# Reading a nanobody interface on a YceI-like protein

The surface this nanobody covers is a patchwork: a short helix, the exposed faces of neighboring strands, and loops carrying prolines and charged side chains. It belongs to a lipid/polyisoprenoid-binding YceI-like domain-containing protein from leotiomyceta.

Target sequence: MSGFASLQPALTARLTFKPPVVIGNVNRGGQQFIALINEGGSLKSEPGFSPAVDAEFVFGTDHFWVSPDQSYATIDVKAAMKNADGATISYMYNGIIEINEEFGKILMGSPDAKTVDFGLVFTHTGASPLKGLENARFVGTSRFIMEEGKPQVIEMKISKIVKGQ

Starting nanobody: QVQLVESGGGSVQAGGSLRLSCAASGYTDGIFGMAWFRQAPGKGDERVAVISRYFGGTNYADSVKGRFTISQDNAKNTVYLQMNSLKPEDTALYYCASREWTEYGWNYVNWGQGTQVTVSS

The predicted pose of the binder on its target:
């Protein structure tokens, strides 16, 4: 109708991180960190999305940077994943996290902490025999899943950017 | 090993001010936030204020909002609690705790022994 792009539900990712390595203050301002993605987790296709994906993380990093006034962070993730059929996926994304009161509640361990949505601009680039992933463009939103006694899980709901109507 | 040492407690009359310090030593890179707790006689612990070391933001208990201010000096690995307009009900042992990312997520890991604040009428 408008010619604007549309979103097709595509993939759900779940991952956890090891405690980050702190690079610290950098000359351009702000603070730099490197977090390692734990082996495992999941990347799975939503119903109706092709190709079918059922993958786990092999490894990855998030090179994230916190602005000098600590009002936002940028994230830059590069990872490798293995699909159940043995195919490999280059899983990459970048985005901006607003650091706000709700994010602070998660950090403080407040019992009323809620899901924090942050906008992500995904690019899935790299070699993959799974058609439909290569050179497609995606956008996602993420939340923290908090369970007592378990690592905090990041869940990402990823949509493919498609031509609008 | 991280160690937290509080200072700046003491006695003050109602309406007065005090500034508490919490100095961290050891390997502090893993400290992602600091919180002040207090324990008044006959009451449970209350989280008074928290500050994120790397991600910005502060949060305060309703009982101290507008009167207390948490701040940090990351070069000195020190967090401060400026307490203004003190009331007798603010009398408590004040202690700090480090908020750290562990294999089980965000937890309070290191605890200081505390500094006493007494507010007289």
């Amino acid at each position: 109708m408008s010619g604007f792009a549309s979103l097709q539900p595509a993939l759900t990712a779940r991952l956890t991180f090891k405690p980050p390595v702190v690079i610290g203050n950098v000359n351009r301002g702000g603070q730099q960190f490197i977090a390692l993605i734990n082996e495992g987790g999941s990347l799975k296709s939503e119903p109706g999305f092709s190709p079918a994906v059922d993958a786990e993380f092999v490894f990855g990093t998030d090179h994230f940077w916190v602005s000098p006034d600590q009002s936002y962070a940028t994230i830059d993730v590069k990872a490798a994943m293995k699909n159940a059929d043995g195919a490999t996926i280059s899983y990459m994304y970048n985005g901006i996290i607003e650091i706000n009161e709700e994010f602070g509640k998660i950090l403080m361990g407040s019992p009323d902490a809620k899901t924090v949505d942050f906008g992500l601009v995904f690019t899935h680039t790299g070699a993959s025999p799974l058609k439909g992933l290569e050179n497609a463009r995606f956008v996602g939103t993420s939340r923290f899943i908090m369970e007592e006694g378990k690592p905090q899980v990041i869940e990402m709901k990823i949509s493919k950017i498609v031509k609008g109507q | 090993q991280v160690q937290l040492v509080e200072s700046g407690g003491g006695s003050v009359q109602a309406g007065g001010s005090l500034r508490l310090s919490c100095a961290a030593s050891g390997y502090t890179d893993g400290i992602f936030g600091m919180a002040w707790f207090r324990q008044a006689p006959g009451k449970g612990d209350e989280r008074v204020a928290v500050i994120s070391r790397y991600f910005g933001g502060t949060n305060y208990a309703d009982s101290v909002k507008g009167r207390f201010t948490i701040s940090q000096d990351n070069a000195k690995n020190t967090v401060y609690l400026q307490m203004n307009s003190l009331k007798p009900e603010d009398t408590a042992l004040y202690y700090c705790a480090s908020r750290e990312w562990t294999e089980y997520g965000w937890n309070y890991v290191n605890w200081g022994q505390g500094t006493q604040v007494t507010v007289s009428s």

Every structure and every change in binding here comes from computation, not experiment. Numbering runs sequentially along each chain rather than by an antibody scheme. Swapped residues are always the nanobody's, and the residues they contact are the target's.

## Round 1: CDR2

Problem: Arg53 hydrogen-bonds through its backbone to target Gln70, while Tyr54 lies against Val22, Gln31 and Phe33. What do Arg53Lys and Tyr54Phe do together?

Solution: The pair ranks worse than the start, which remains the best design so far. No reliable binding pose emerges. Although charge and aromatic character are preserved, the guanidinium or the hydroxyl may matter; we cannot tell which.

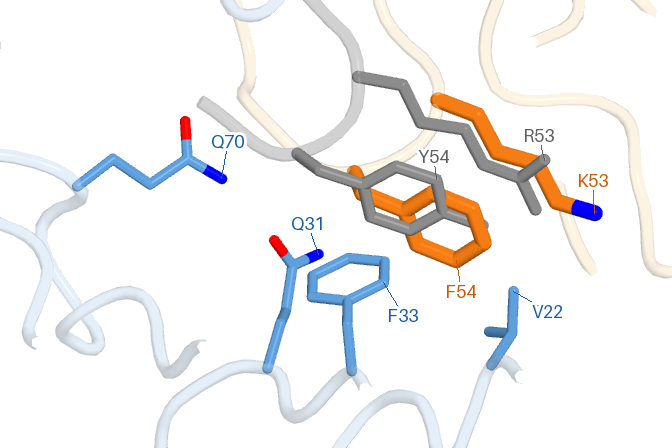
Arg53Lys and Tyr54Phe near target Val22, Gln31, Phe33 and Gln70, with old side chains gray, new ones orange and target residues blue. Throughout, dashed lines are the polar contacts of just the one model drawn; the text counts only contacts that most of the models share.

## Round 2: All three CDRs

Problem: Asp29 rests on target Val22, Ser52 grazes Gln70 and Leu107, and Gly105 brushes Lys150, Pro151 and Gln152. How do Asp29Leu, Ser52Tyr and Gly105Tyr fare?

Solution: They are predicted to destabilize the complex and are dropped. The pose becomes uncertain. Tyrosines replacing such small residues could crowd the interface, though no swap is tested alone.

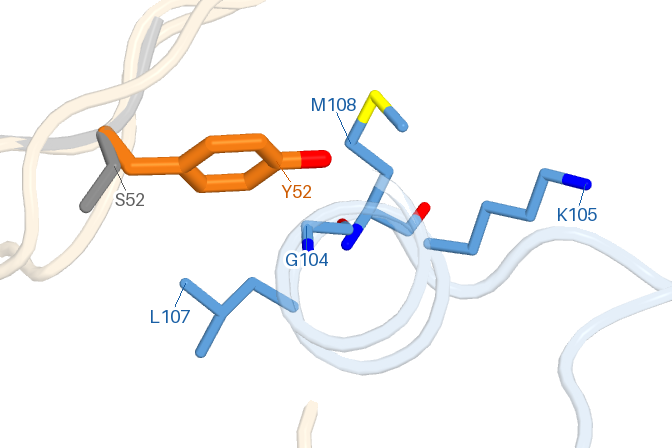
Ser52Tyr, overlaid on the earlier pose, near target Gly104, Lys105, Leu107 and Met108.

## Round 3: CDR2 and CDR3

Problem: Val50 contacts Met108 on the target helix, and Trp101 covers the loop residues Phe17, Pro19 and Pro20. What follows from Val50Met with Trp101Tyr?

Solution: This design ranks better, and both swaps carry forward. Met50 reaches Ser110 as well as Met108. Tyr101 lies against Lys18 and Gln152, hydrogen-bonding to the latter's backbone, and nanobody Asn59 gains a hydrogen bond to Asp112. Methionine's reach, tyrosine's polar tip or both may be responsible.

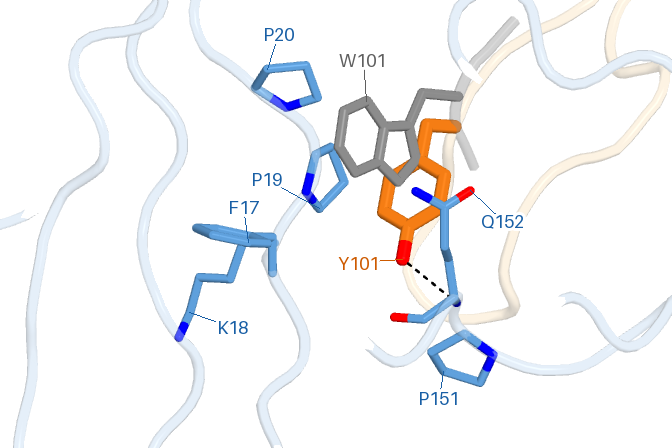
Trp101Tyr beside target Phe17, Lys18, Pro19, Pro20, Pro151 and Gln152.

## Round 4: CDR2

Problem: Ser52 now sits against target Met108, and Phe55 nestles among Phe33, Phe64, Val66 and Leu107. What happens with Ser52Ile and Phe55Val?

Solution: The variant ranks far worse and is discarded. It has no dependable pose. Valine may underfill the hydrophobic patch, or branched isoleucine may fit poorly beside the helix.

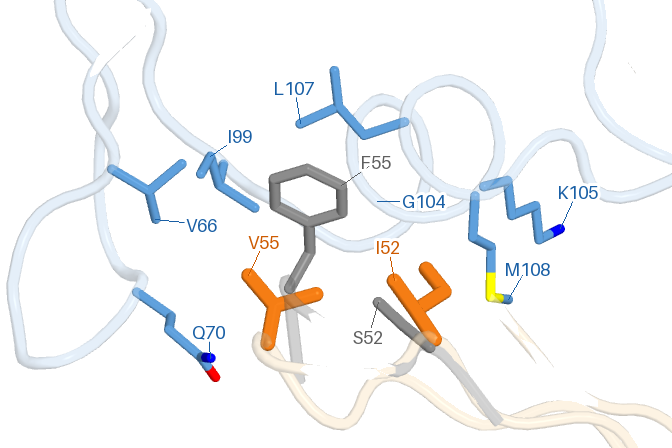
Phe55Val and Ser52Ile, overlaid on the earlier pose, near target Val66, Gln70, Ile99 and the helix around Leu107.

## Round 5: CDR3

Problem: Nanobody Tyr108 only skims target Pro111. Does Tyr108Trp change anything?

Solution: It is predicted to stabilize the complex, giving a new best design so far. Trp108 settles onto Pro111, plausibly because the broader indole covers the proline ring more fully. Nanobody Arg47, in the framework, forms a salt bridge with Asp112 as Asn59 loses its bond there, and the backbone of nanobody Tyr54 hydrogen-bonds to Gln31.

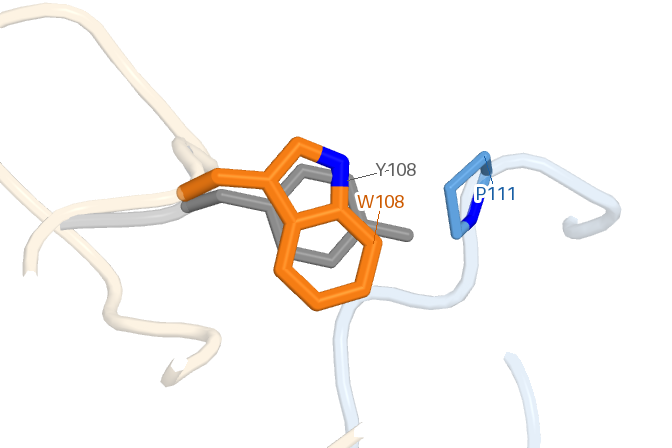
Tyr108Trp beside target Pro111.

## Round 6: CDR1 and CDR2

Problem: Thr28 has no lasting target contact, and Phe32 touches Pro20, Val22 and Phe33. Tyr54 covers Val22, Gln31 and Phe33, with backbone hydrogen bonds to Gln31 and Gln70. Where do Thr28Ile, Phe32Trp and Tyr54Leu take us?

Solution: Together they rank worse, so none is kept. Ile28 stays off the target. Trp32 trades Val22 for Met108 and hydrogen-bonds to the Leu107 backbone, while Leu54 loses the Gln31 packing and the Gln70 bond, both picked up by nanobody Phe55. Nanobody Asp29, Tyr101 and Trp106 also shed contacts. These mixed changes point to no single culprit.

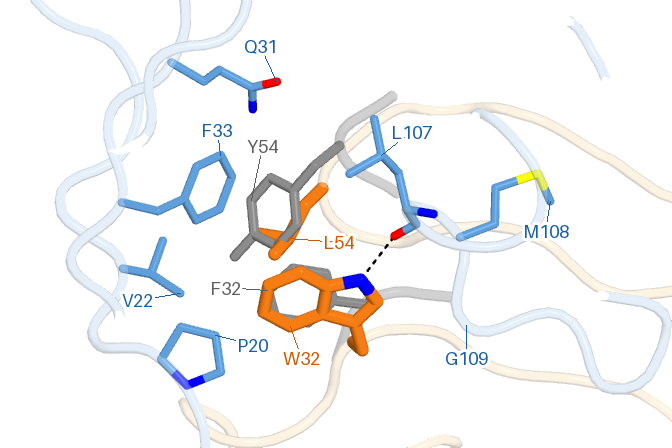
Phe32Trp and Tyr54Leu near target Pro20, Val22, Gln31, Phe33, Leu107 and Met108.

## Round 7: CDR2 and CDR3

Problem: Ile51 makes glancing contact with target Met108. Trp106 lies over Leu107, Met108 and Gly109 and hydrogen-bonds to Gln152. What comes of Ile51Val with Trp106Arg?

Solution: A large destabilization is predicted, and both swaps are set aside. The pose is unresolved. Exchanging a flat indole for a flexible, charged chain is the likelier cause, though Ile51Val may contribute.

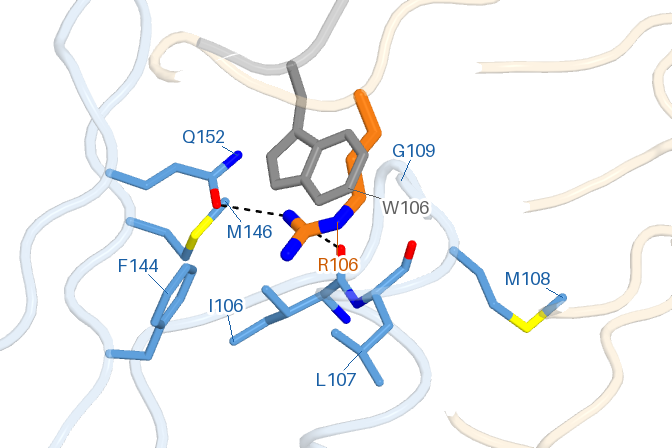
Trp106Arg near target Ile106, Leu107, Met108, Gly109, Phe144, Met146 and Gln152.

## Round 8: CDR3

Problem: Tyr101 contacts target Lys18, Pro20 and Gln152, whose backbone it hydrogen-bonds. Gly105 lightly touches Lys150 and Pro151. How do Tyr101Val and Gly105Asn compare?

Solution: They rank far worse and go no further. No convincing pose is found. Valine is probably too short to span these target loops, and losing glycine could also strain CDR3.

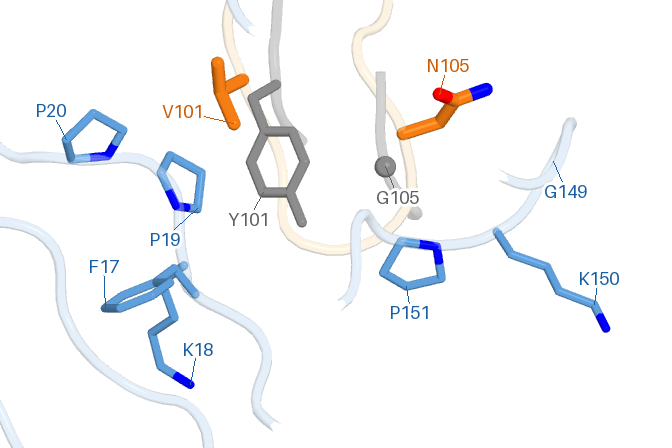
Tyr101Val and Gly105Asn near target Phe17 through Pro20 and Gly149 through Pro151.

## Round 9: CDR3

Problem: Trp106 still links target Leu107, Met108 and Gly109 with Gln152. What does Trp106Lys do alone?

Solution: It ranks far worse, so tryptophan stays. Again the pose is uncertain, but now one swap accounts for the loss. Taken with the arginine variant, this suggests that a long cation cannot replace the indole's flat surface and well-placed hydrogen-bond donor.

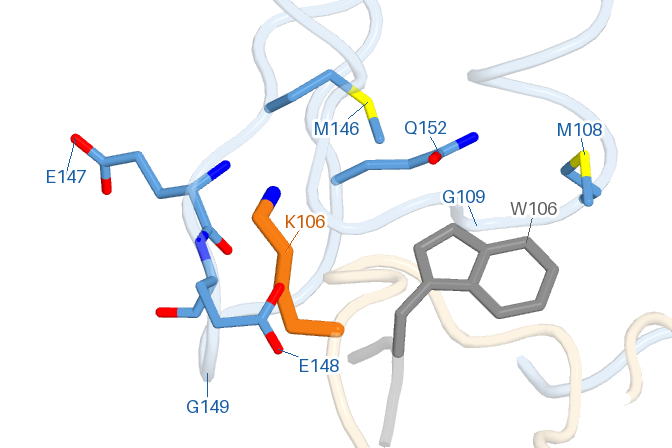
Trp106Lys, overlaid on the earlier pose, near target Met108, Gly109, Met146 through Gly149, and Gln152.

## Round 10: CDR1 and CDR2

Problem: Phe32 rests on target Pro20, Val22 and Phe33, while Gly57 makes no regular contact. What should we expect from Phe32Trp with Gly57Phe?

Solution: The pair is predicted to stabilize the complex, and both are adopted. Trp32 keeps Pro20 and Phe33, and Phe57 covers Gly104, Leu107 and Met108. The Gln70 backbone bond passes from nanobody Tyr54 to Phe55, and nanobody Tyr104 pairs backbones with Lys150, although Asp29 and Tyr54 lose some packing. Burying more helix surface is an appealing explanation, but neither swap is isolated.

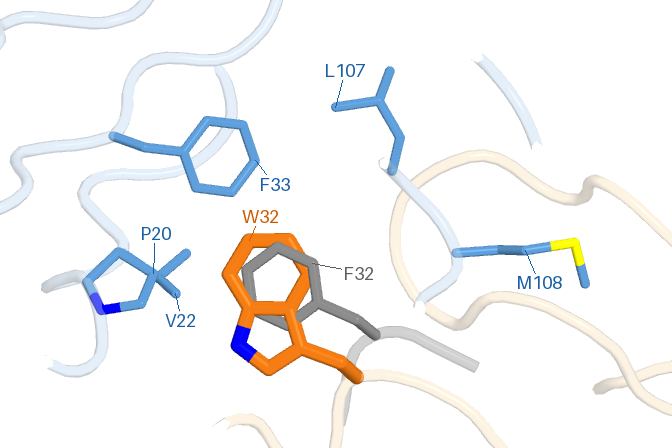
Phe32Trp among target Pro20, Val22, Phe33, Leu107 and Met108.

## Round 11: CDR2

Problem: Ser52 remains against target Met108. What is the effect of Ser52Gly?

Solution: The design ranks worse, and serine is retained. Gly52 scarcely reaches Met108, nanobody Phe57 loses Leu107, and the Gln70 bond returns from Phe55 to Tyr54. Although nanobody Trp106 gains Met108, serine seems useful for filling a small space and steadying CDR2.

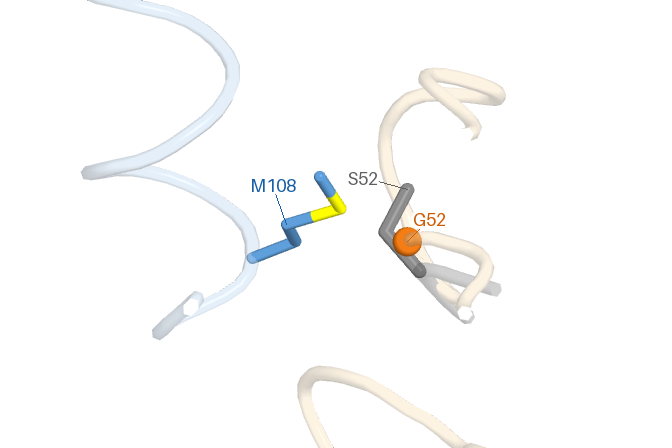
Ser52Gly beside target Met108.

## Round 12: CDR2

Problem: Ser52 touches target Met108, and Phe57 spans Gly104, Leu107 and Met108. How does the complex respond to Ser52Thr and Phe57Ile?

Solution: Destabilization is predicted, leaving the best design so far unchanged. Both new residues keep the same partners, while nanobody Trp32 adds a hydrogen bond to the Leu107 backbone and Asn59 gains Met108. The contacts do not explain the loss; branched side chains may simply fit less well.

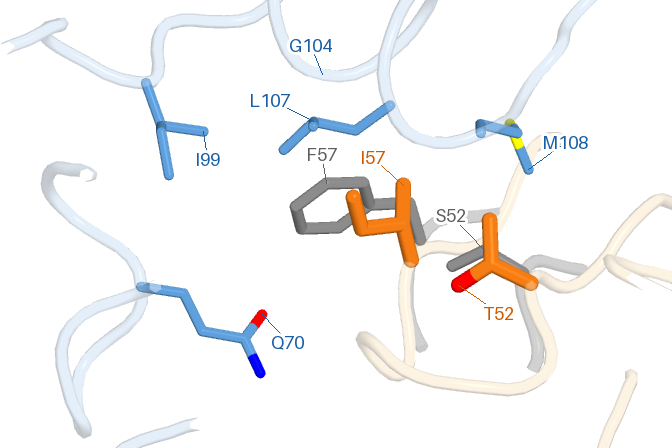
Phe57Ile and Ser52Thr near target Gln70, Ile99, Gly104, Leu107 and Met108.

## Round 13: CDR1

Problem: Gly33 has no consistent contact with the target. What does the added methyl of Gly33Ala do?

Solution: It ranks better and carries forward. Ala33 itself just brushes Met108, but its neighbor Trp32 gains Met108 packing and a hydrogen bond to the Leu107 backbone. The benefit may be indirect, with alanine restricting CDR1 and positioning the indole.

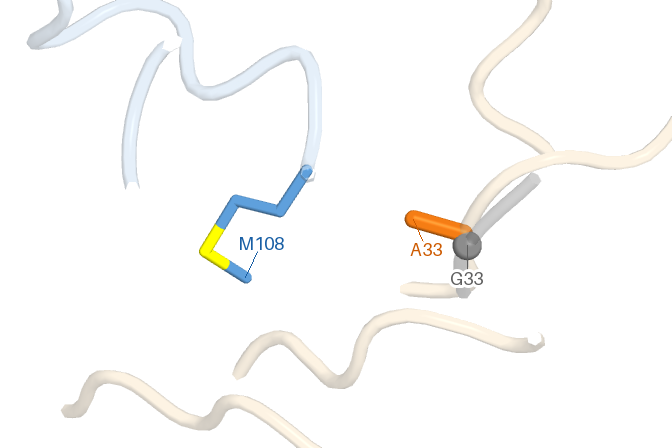
Gly33Ala beside target Met108.

## Round 14: CDR2 and CDR3

Problem: Phe55 contacts target Phe33, Val66 and Leu107, its backbone bonding to Gln70. Tyr101 meets Lys18, Pro19 and Gln152 and bonds to the Gln152 backbone. What results from Phe55Glu and Tyr101Lys?

Solution: This combination ranks far worse and is dropped. Glu55 keeps Phe33 and the Gln70 bond but loses Val66 and Leu107. Lys101 only grazes the target, without tyrosine's hydrogen bond. A new salt bridge from nanobody Glu103 to Lys18 does not compensate. As with valine at these positions, lost aromatic surface may be costly, here compounded by charge near nonpolar residues.

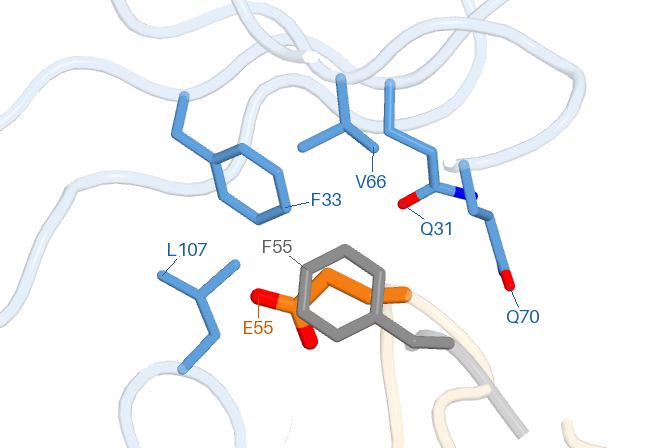
Phe55Glu near target Gln31, Phe33, Val66, Gln70 and Leu107.

## Round 15: CDR3

Problem: Arg99 hydrogen-bonds to the backbone of target Gly109, lies along Pro111 and forms a salt bridge with Glu148. What about Arg99His?

Solution: The swap is predicted to destabilize the complex greatly, so arginine remains. His99 merely rests on Gly109. Nanobody Phe57 also loses Met108, and Tyr104 its bond to Lys150. Shorter and mostly neutral, histidine apparently cannot supply the reach and charge needed here.

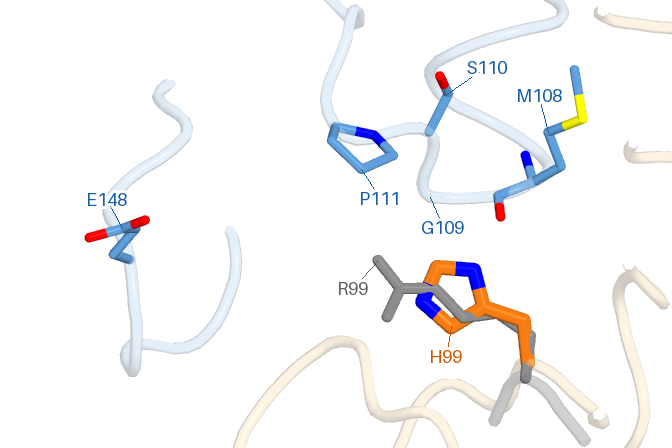
Arg99His near target Met108, Gly109, Ser110, Pro111 and Glu148.

## Round 16: CDR2

Problem: Asn59 is in faint contact with target Met108 and Ser110. How does Asn59Ser rank?

Solution: About the same, and it is not adopted here. Ser59 still skims Met108, suggesting that this peripheral position contributes little with either small polar residue.

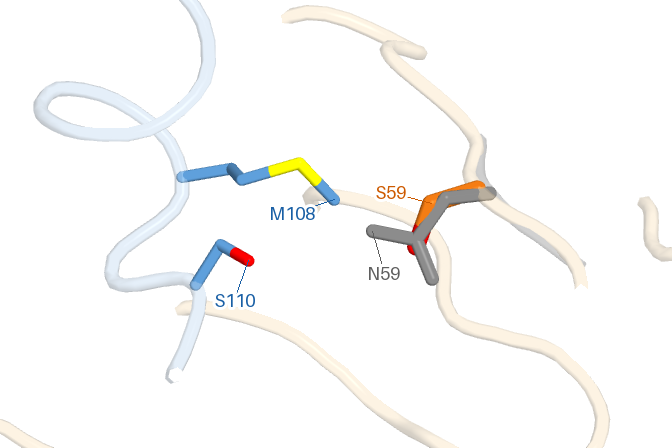
Asn59Ser beside target Met108 and Ser110.

## Round 17: CDR2 and CDR3

Problem: Tyr54 touches target Val22 and Phe33, its backbone bonding to Gln31. Asn59 grazes Met108 and Ser110, and Asn107 has no persistent contact. What do Tyr54Leu, Asn59Ser and Asn107Leu do together?

Solution: They rank better, and all are kept. Leu54 lacks the Gln31 bond but fits against Val22, Gly24, Gln31 and Phe33. Ser59 remains marginal and nanobody Leu107 stays off the target. Nanobody Trp32 gains Val22, Phe55 gains Gln31, and Tyr101 shifts from Pro19 to Pro20. Closer strand packing may help, but Tyr54Leu also appeared in round 6, so its value may depend on context, or Asn107Leu may act indirectly.

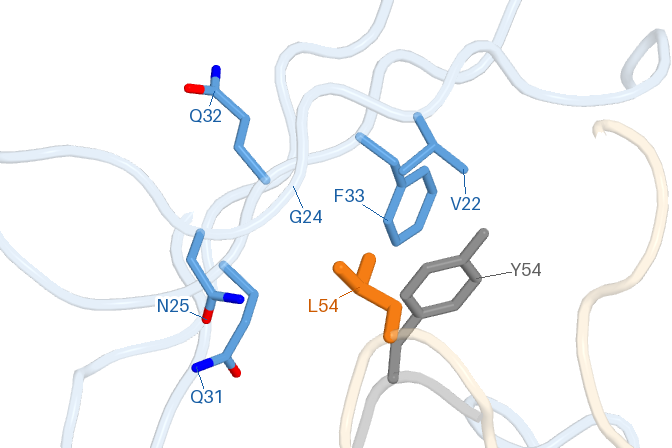
Tyr54Leu among target Val22, Gly24, Asn25, Gln31, Gln32 and Phe33.

## The best design overall

The round 17 design ranks far better than the start, with a confidently predicted interface. It carries Phe32Trp, Gly33Ala, Val50Met, Tyr54Leu, Gly57Phe, Asn59Ser, Trp101Tyr, Asn107Leu and Tyr108Trp.

Final nanobody: QVQLVESGGGSVQAGGSLRLSCAASGYTDGIWAMAWFRQAPGKGDERVAMISRLFGFTSYADSVKGRFTISQDNAKNTVYLQMNSLKPEDTALYYCASREYTEYGWLWVNWGQGTQVTVSS

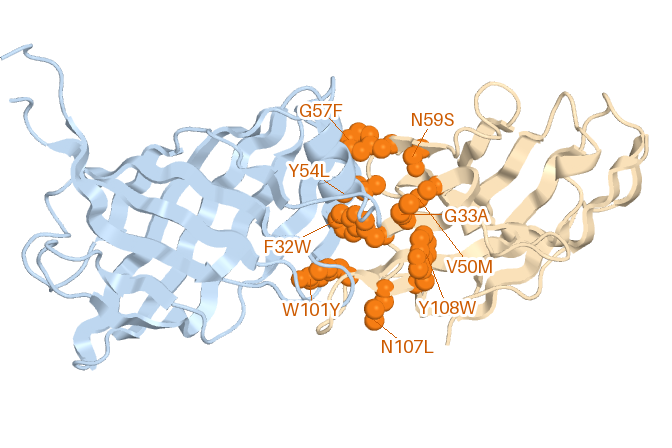
The final complex, with the target pale blue, the nanobody pale orange and side chains that differ from the start as orange spheres.

## What this target wants

The predictions favor hydrophobic cover for the target's helix and strands. Nanobody Trp32, Met50 and Phe57 gather around target Met108, while Leu54 and Phe55 cover the patch around target Phe33. Most of these residues were tested only in combination. Single swaps support small side chains over glycine in the nanobody: alanine at 33 and serine at 52.

Along the target's loops, the predictions favor rings and well-placed polar groups: nanobody Trp108 on Pro111, Tyr101 and Trp106 bonding to Gln152, and Arg99 reaching Gly109 and Glu148. Nanobody Arg47 pairs with Asp112, though it is never varied.

In the nanobody, the clearest things to avoid are histidine at 99 and lysine at 106. Grouped swaps also caution against arginine at 106, valine or charged residues at 55 and 101, anything larger than serine at 52, and replacing Gly105.